# Replacements in an antibody Fv against an XRE family transcriptional regulator

The target was a bacterial transcriptional regulator of the XRE family.

Target sequence: MAAESAKELRALGEAIRAGRKTLGLSQEDFAERCDVHRTYVGQVERGEKNISFTNVLRIARAIGQKPSVLLGKAGL

Starting Fv, numbered sequentially along each chain: VH: QITLKESGPTLVKPTQTLTLTCTFSGFSPDPDFEIDSWIRQPPGKALEWLALIDYNGKKYNNPSLKSRLTVTKDTSKNQVVLTMTNMDPVDTATYYCARALEGFSLKYWGQGTLVTVSS VL: DIQMTQSPSSLSTSVGDRVTITCRASQGNTIYLAWYQQKPGKAPKLLIYEASKLHSGVASRFSGSGSGTDFTFTISSLQPEDVATYFCQQFGMMRMTFGQGTKLEIK

Predicted starting complex, target first:
């Protein structure tokens, strides 16, 4: 696992979790909306995955925010 | 700019099925966030959300009406269609289609069409 | 299931007055709260989105604030053209829920 950006990935994961919770969706329902596996959502939210840019886009769209806004909420 | 127009019957009889079409014209500014919704408003009453279809084609219906509602989207025709079964006089309302973009706020609305349900 | 309680249900006040309308969600902690203006015979018009963001082309006398379950809509100085019904709308659980509306009149 790439740990070079562990702080940034954790901050992004926290922003994603907040976005999911604001929608009132479980990790399973959110994963379905994003077309990813539930396990992946959990890993991303905990900062355990080096998330691809494509998946950042999918997640931002599912949350209803532009990618720049989601990244901004993560301090990026 | 995008415009929306509802079309379909304005008078239906109890038990009949209502089909309304929302036609989008102009330009869709951000297809990756589009959520197309049907909302109704009985005369003098609050707005009631009926159904939506998102940019991936996933559909969500108001649970209180779920078995009566079908929403479909035809991107080649720029149309979203609502079907509502077993109409009753209490369903008399102005029916709106509307499009949300980022933030899930309904930025674009049709003019609405009054549907009267009476024998 | 989310319910939106809007208050007051009607309000009569004078040109130039500050107007405040509130919405309370029965549950949730959302940023997806919008405010709409609706005039008789017309579709609603979006004023405020994401609780506090002013929609393009909307007069700056309109504002919104709040978070969690409690939200406020304000007109800083009422104008004659602001006579309308105002609605809040929340998005959550892939559903849209509207407040019952506040009818605003000039006395």
């Amino acid at each position: 696992m790439a740990a070079e950006s562990a702080k940034e990935l954790r901050a992004l994961g926290e922003a994603i979790r907040a976005g999911r919770k604001t929608l009132g969706l479980s990790q399973e329902d959110f994963a379905e909306r994003c077309d990813v596996h539930r396990t992946y959502v959990g890993q991303v939210e905990r900062g355990e995955k080096n998330i691809s840019f494509t998946n950042v886009l999918r997640i931002a769209r599912a949350i209803g925010q532009k990618p720049s806004v989601l990244l901004g909420k993560a301090g990026l | 700019q995008i415009t929306l127009k509802e079309s379909g019957p304005t008078l239906v009889k109890p038990t009949q099925t209502l089909t309304l079409t929302c036609t989008f014209s102009g330009f869709s500014p951000d297809p990756d966030f589009e959520i197309d919704s049907w909302i109704r408003q009985p005369p003098g009453k609050a707005l009631e959300w009926l159904a939506l279809i998102d940019y991936n084609g996933k559909k969500y219906n108001n649970p209180s009406l779920k078995s009566r509602l079908t929403v479909t989207k035809d991107t080649s025709k720029n149309q979203v269609v609502l079907t509502m079964t077993n109409m009753d006089p209490v369903d008399t309302a102005t029916y709106y289609c509307a499009r949300a973009l980022e933030g899930f706020s309904l930025k674009y609305w049709g003019q609405g069409t009054l549907v009267t349900v009476s024998s | 299931d989310i319910q939106m309680t809007q208050s007051p249900s009607s309000l009569s006040t004078s040109v130039g007055d500050r107007v405040t309308i509130t919405c309370r969600a029965s549950q949730g902690n959302t940023i997806y709260l919008a405010w709409y203006q609706q005039k008789p015979g017309k579709a609603p018009k979006l004023l405020i989105y994401e609780a506090s963001k002013l929609h393009s082309g909307v007069a700056s006398r309109f504002s919104g604030s709040g978070s969690g379950t409690d939200f406020t809509f304000t007109i800083s100085s009422l104008q004659p053209e602001d006579v309308a019904t105002y609605f809040c709308q929340q998005f959550g659980m892939m559903r849209m829920t509207f407040g019952q509306g506040t009818k605003l009149e000039i006395k």

All structures and outcomes described here were computed, and none was measured.

## VH F33G and VH K58D

The predicted affinity of the VH F33G/K58D mutant came out far behind that of the starting design, the initial reference. VH Phe33 had rested against target Arg61, Gly64, Gln65 and Lys66, while VH Lys58 formed a salt bridge with target Asp35. The mutant could not be placed reliably. Losing the ring and setting a carboxylate near an aspartate may both have hurt.

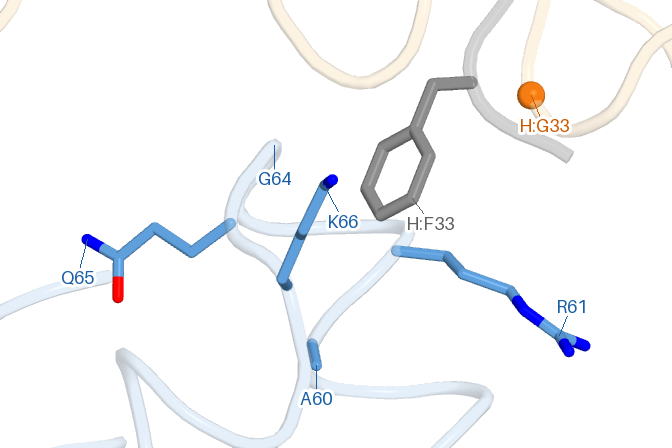
VH F33G laid onto the reference pose, with the old side chain gray, the new residue orange, and target Arg61, Gly64, Gln65 and Lys66 blue. Throughout, dashed lines are the polar contacts of just the one model drawn; the text goes by what most predictions agree on, which may be fewer bonds.

## VH D54Y

The computed outcome of VH D54Y was no real change in binding. This CDR-H2 aspartate had formed a salt bridge with target Arg33. Tyrosine instead lay against target Arg33 and Ala62 and hydrogen-bonded to the latter's backbone. Neighbouring VH Tyr55 switched backbone partners, from target Arg61 and Ala62 to Arg33, so gains and losses apparently cancelled.

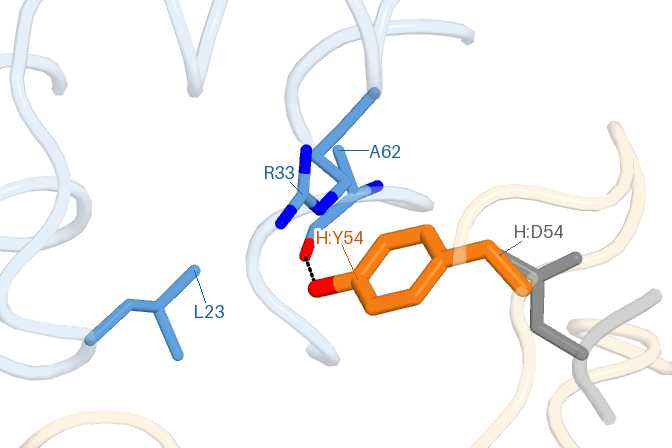
VH D54Y with target Leu23, Arg33 and Ala62.

## VL T30N and VL M93Y

VL T30N with M93Y likely made the binder neither tighter nor looser than the reference. VL Asn30 gave up only a marginal contact with target Thr22. Like the methionine, VL Tyr93 met target Gly24 and shared a main-chain hydrogen bond with target Leu23, an interaction that requires no particular side chain.

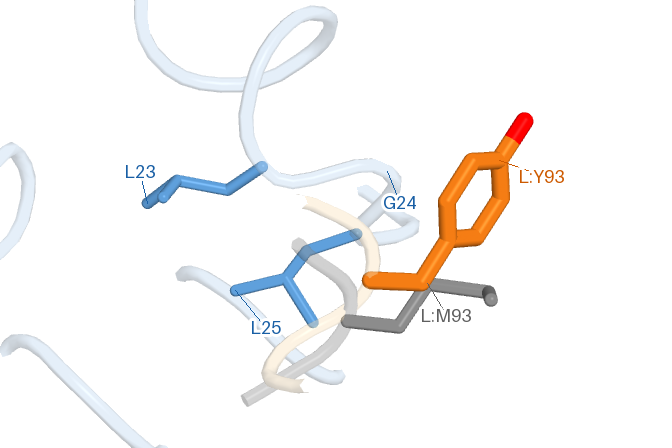
VL M93Y beside target Leu23, Gly24 and Leu25.

## VH D30F and VL Y32P

In predicted binding, VH D30F with VL Y32P was on par with the reference. VL Tyr32 had covered target Thr22 and Leu23 and hydrogen-bonded to target Gln65 and the Ile63 backbone, whereas proline merely grazed Thr22. VH Phe30 made fuller contact with target Lys66 than aspartate had, possibly offsetting the loss.

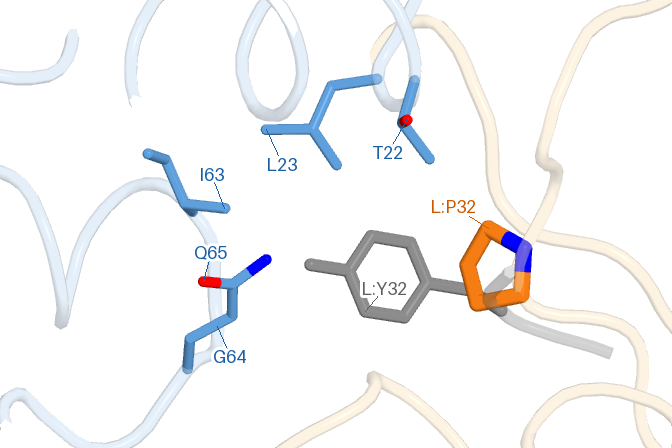
VL Y32P with target Thr22, Leu23, Ile63 and Gln65.

## VH F33M and VL M94P

The modelled affinity of VH F33M with VL M94P fell far behind the reference. VH Phe33 had spanned target Arg61 and Gly64 to Lys66, and VL Met94 had leaned on target Arg33. No dependable complex emerged. Flexible methionine may have substituted poorly for a flat ring, or proline may have distorted CDR-L3.

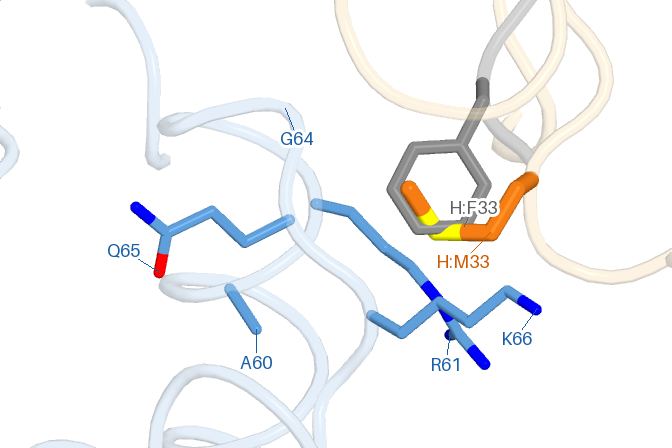
VH F33M with target Arg61, Gly64, Gln65 and Lys66.

## VL G92I and VL M94E

The outcome of VL G92I with M94E was a large predicted loss of binding. VL Gly92 had skimmed target Leu23, and VL Met94 had contacted target Arg33. The mutant's position was uncertain. A β-branched residue could have strained CDR-L3, or glutamate could have been a poor substitute for nonpolar packing, despite the nearby arginine.

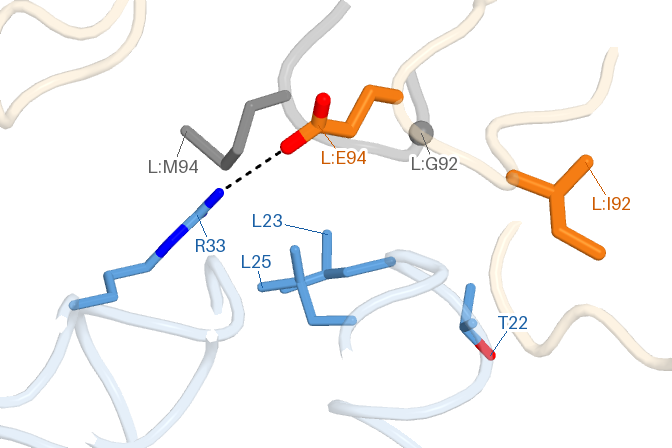
VL G92I and M94E with target Thr22, Leu23, Leu25 and Arg33.

## VH G103T and VL M93F

VH G103T with VL M93F was predicted to make a much looser binder. The original residues had formed main-chain hydrogen bonds with target Gly64 and Leu23, respectively, and the mutant found no convincing fit. Since VL position 93 had accepted tyrosine, suspicion fell more on threonine, which may have obstructed the close approach of CDR-H3.

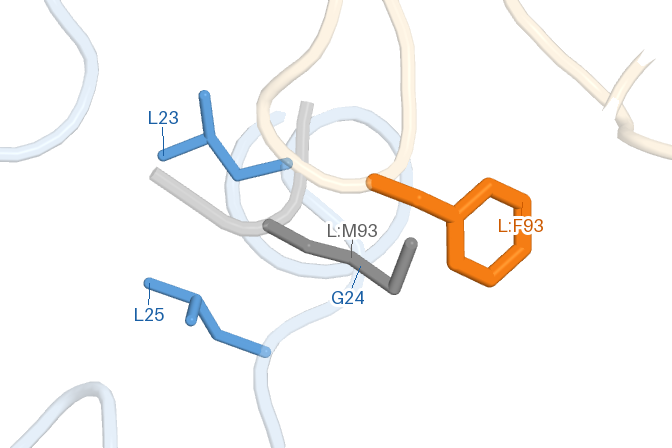
VL M93F beside target Leu23, Gly24 and Leu25.

## VH D32E and VL N29Y

VH D32E with VL N29Y left expected binding level with the reference. The longer VH Glu32 stayed against target Arg61 but lost the salt bridge. VL Tyr29 reached target Gly24, where asparagine had only brushed target Thr22. These effects may have been small or may have offset each other.

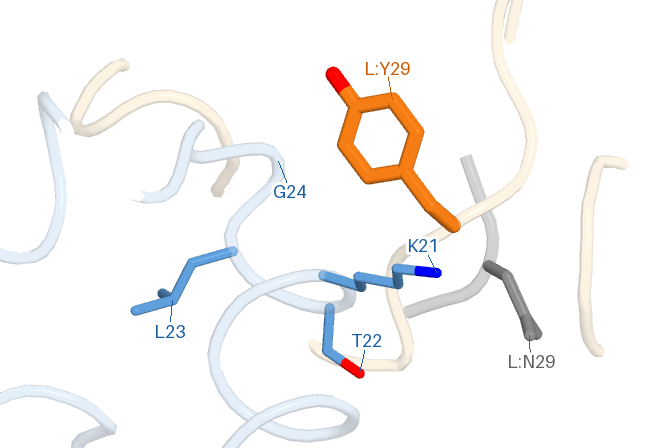
VL N29Y with target Lys21, Thr22, Leu23 and Gly24.

## VH E34P

The predicted affinity of VH E34P came out ahead, and this mutant became the reference. Neither residue at this CDR-H1 position contacted the target steadily, but the pose shifted. VH Phe33 left target Gly64 for Arg58 and Ala62, and its backbone hydrogen-bonded to target Arg33. VH Asp32 lost its salt bridge with target Arg61. Proline presumably acted indirectly, by restricting the loop or removing a charge.

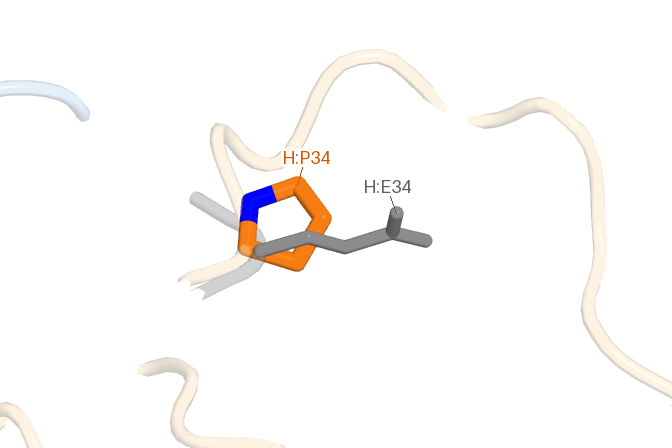
VH E34P, with the earlier binder laid onto the new pose and no target residue close enough to draw.

## VH Y60A and VL F91L

The computed result of VH Y60A with VL F91L was a large loss of binding. VH Tyr60 had lain against target Leu25, and VL Phe91 against target Leu23. The mutant yielded no trustworthy arrangement. The smaller side chains probably covered these leucines less well, although their separate effects were unknown.

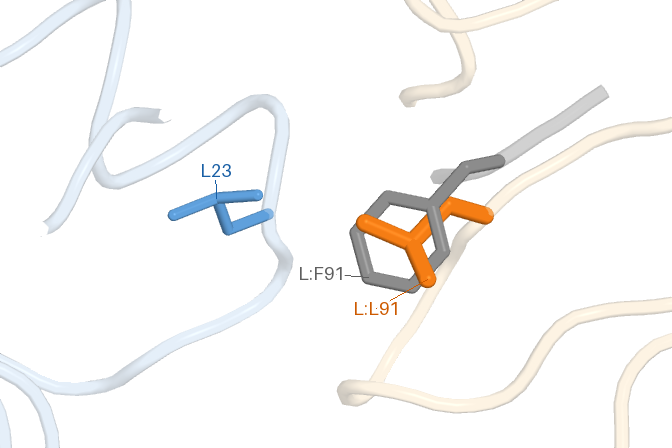
VL F91L beside target Leu23.

## VH D54W and VL I31Y

VH D54W with VL I31Y was expected to make the binder far looser than the reference. VH Trp54 contacted target Arg33 and Ala62 but forfeited the Arg33 salt bridge, while VL Tyr31 settled against target Lys73. VH Phe33 lost its hydrogen bond to target Arg33 and its packing against Arg58 and Ala62. Tyrosine had earlier been tolerated at VH position 54, so crowding by the larger indole seemed more plausible than charge loss alone, though the VL replacement may have contributed.

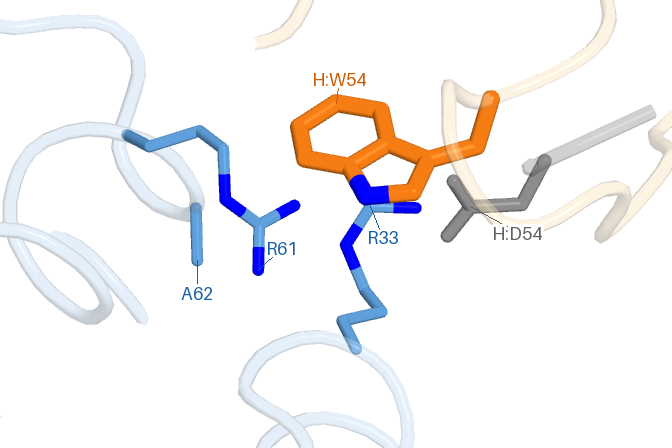
VH D54W with target Arg33, Arg61 and Ala62.

## VH F33Y and VH D54N

In modelled binding, VH F33Y with D54N was greatly inferior to the reference. Both original residues had engaged target Arg33, the aspartate through a salt bridge, and VH Phe33 had also met target Arg58, Arg61 and Ala62. The mutant's placement was unresolved, so its contacts could not explain the result.

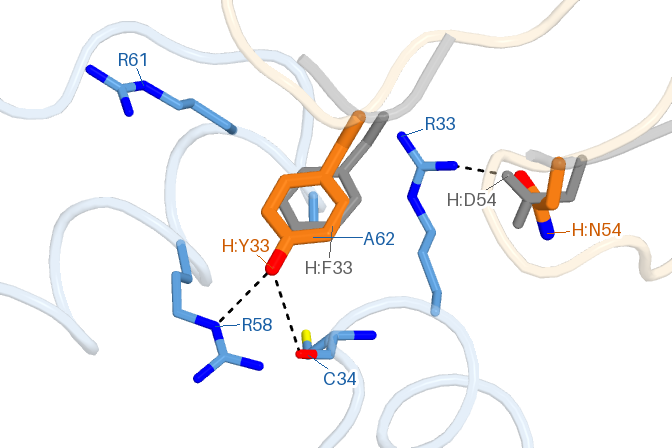
VH F33Y and D54N with target Arg33, Arg58, Arg61 and Ala62.

## VH D32F and VL G92Y

The computed affinity of VH D32F with VL G92Y surpassed the reference, and both replacements were carried forward. Two glancing contacts became substantial: VH Phe32 lay against target Arg61 and Pro67, and VL Tyr92 covered target Thr22, Leu23 and Gly24. The pose shifted, returning VH Phe33 to its starting partners and letting VL Thr30 hydrogen-bond to the target Thr22 backbone. Added aromatic surface probably helped, but neither ring was tested alone.

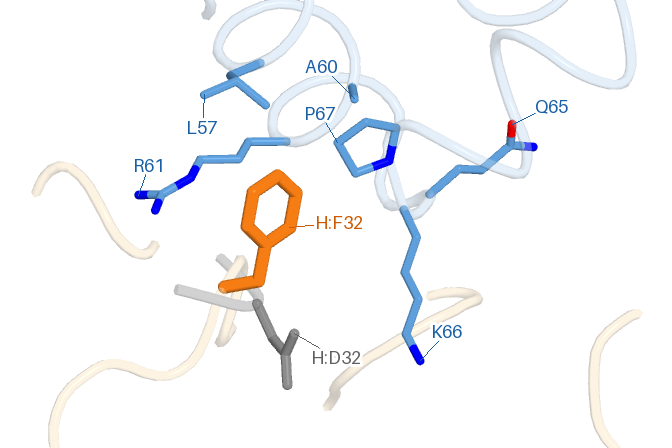
VH D32F with target Arg61, Lys66 and Pro67, the earlier binder laid onto the new pose.

## VH F33N and VH K58Y

The outcome of VH F33N with K58Y was a predicted loss of binding. Small, polar VH Asn33 retained only a faint contact with target Arg61 from the ring's broad footprint, and VH Gly103 lost its hydrogen bond to target Gly64. VH Tyr58 met target Glu32 more fully than lysine had, apparently without compensating.

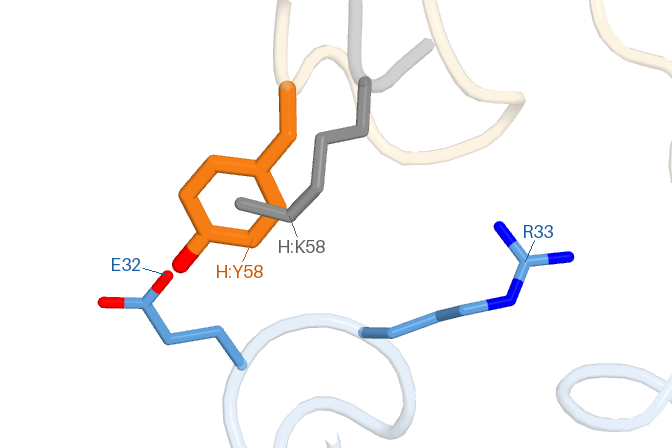
VH K58Y beside target Glu32 and Arg33.

## VH F32Q and VH G103Q

VH F32Q with G103Q made the binder, by prediction, much looser than the reference. VH Phe32 had contacted target Arg61 and Pro67, and VH Gly103 had bonded to the target Gly64 backbone. No reliable binding mode was found. This echoed the mutant containing VH G103T and suggested little room for a side chain there, although losing the ring may also have mattered.

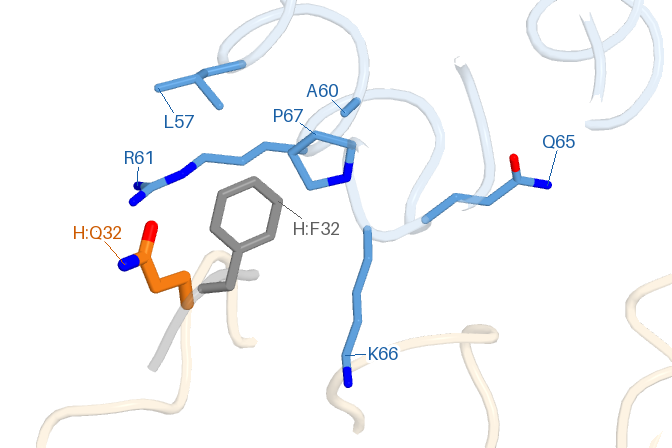
VH F32Q laid onto the reference pose, with target Arg61, Lys66 and Pro67.

## VL M93K and VL M96Y

In expected binding, VL M93K with M96Y was superior, and this mutant became the reference. VL Lys93 preserved methionine's contacts with target Leu23 and Gly24, and VL position 96 had no steady target contact before or after. In CDR-L1, VL Thr30 traded packing against target Thr22 for another hydrogen bond, and the VL Ile31 backbone also bonded to Thr22. The benefit may have been indirect and could not be assigned to either replacement.

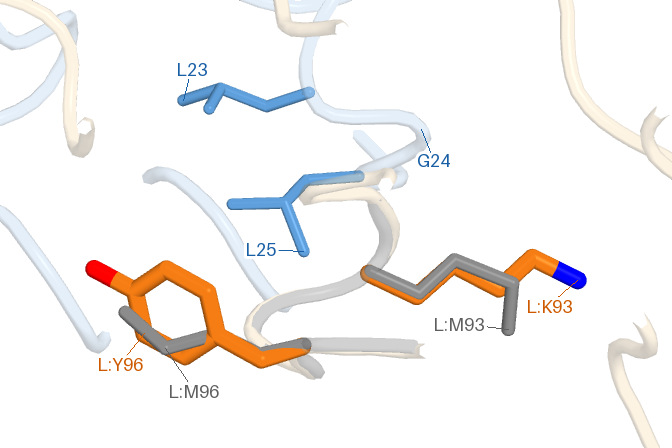
VL M93K and M96Y with target Leu23, Gly24 and Leu25.

## VH F33Y and VH F104Y

The predicted affinity of VH F33Y with F104Y came out even with the reference. VH Tyr104 stayed against target Leu23 and Gly64, left Ile63, and hydrogen-bonded to target Arg33 and the Ala62 backbone. VH Tyr33 retained only target Arg61, while VH Phe32 moved from target Arg61 and Pro67 to Gly64. New polar bonds seemingly balanced the reduced packing.

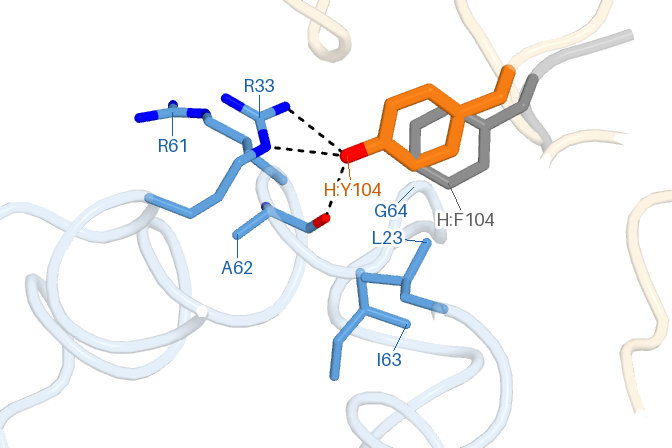
VH F104Y with target Leu23, Arg33, Ala62, Ile63 and Gly64.

## VH F33L and VH F104Y

The computed outcome of VH F33L with F104Y was essentially unchanged binding. VH Leu33 likewise retained only target Arg61, VH Phe32 again left target Arg61 and Pro67, and VH Tyr104 repeated its hydrogen bonds. VH Tyr55 also bonded to target Arg33. These bonds may have masked a cost at VH position 33.

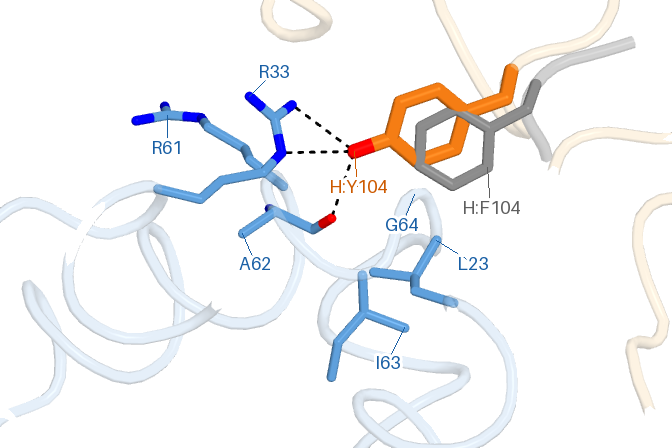
VH F104Y in the mutant carrying VH F33L, with target Leu23, Arg33, Ala62 and Gly64.

## The best design and what the predictions favored

The best design carried VH D32F and E34P with VL G92Y, M93K and M96Y. Its predicted binding was far better than that of the starting Fv, and its interface was modelled with confidence.

Final Fv: VH: QITLKESGPTLVKPTQTLTLTCTFSGFSPDPFFPIDSWIRQPPGKALEWLALIDYNGKKYNNPSLKSRLTVTKDTSKNQVVLTMTNMDPVDTATYYCARALEGFSLKYWGQGTLVTVSS VL: DIQMTQSPSSLSTSVGDRVTITCRASQGNTIYLAWYQQKPGKAPKLLIYEASKLHSGVASRFSGSGSGTDFTFTISSLQPEDVATYFCQQFYKMRYTFGQGTKLEIK

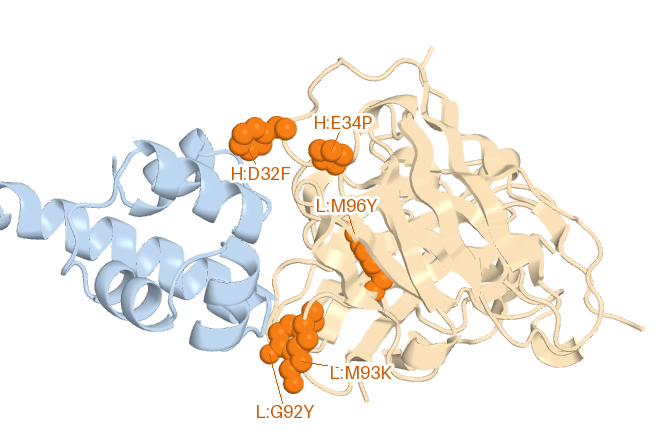
The whole complex, with the target pale blue, the binder pale orange, and the side chains of VH D32F and E34P and VL G92Y, M93K and M96Y as orange spheres.

The predictions favored aromatic cover over two target patches. VH Phe32 and Phe33 lay around target Arg61 and Gly64 to Pro67, while VL Tyr32, Phe91 and Tyr92 covered target Thr22 to Gly24. VH Phe104 bridged the two. Charge complemented this packing, with VH Asp54 paired to target Arg33 and VH Lys58 to target Asp35, although tyrosine could replace that aspartate.

The models also favored close backbone approach: glycine at VH 103 against target Gly64, VL 93 against target Leu23 with any of several side chains, and CDR-L1 hydrogen bonds to target Thr22. Proline was preferred at VH 34 despite making no steady contact.

The warnings came from paired replacements and were therefore less certain. The predictions argued against adding a side chain at VH 103, placing glycine or a small polar residue at VH 33, putting tryptophan at VH 54, shrinking the rings that met target Leu23 and Leu25, and replacing the nonpolar VL Met94 with proline or glutamate.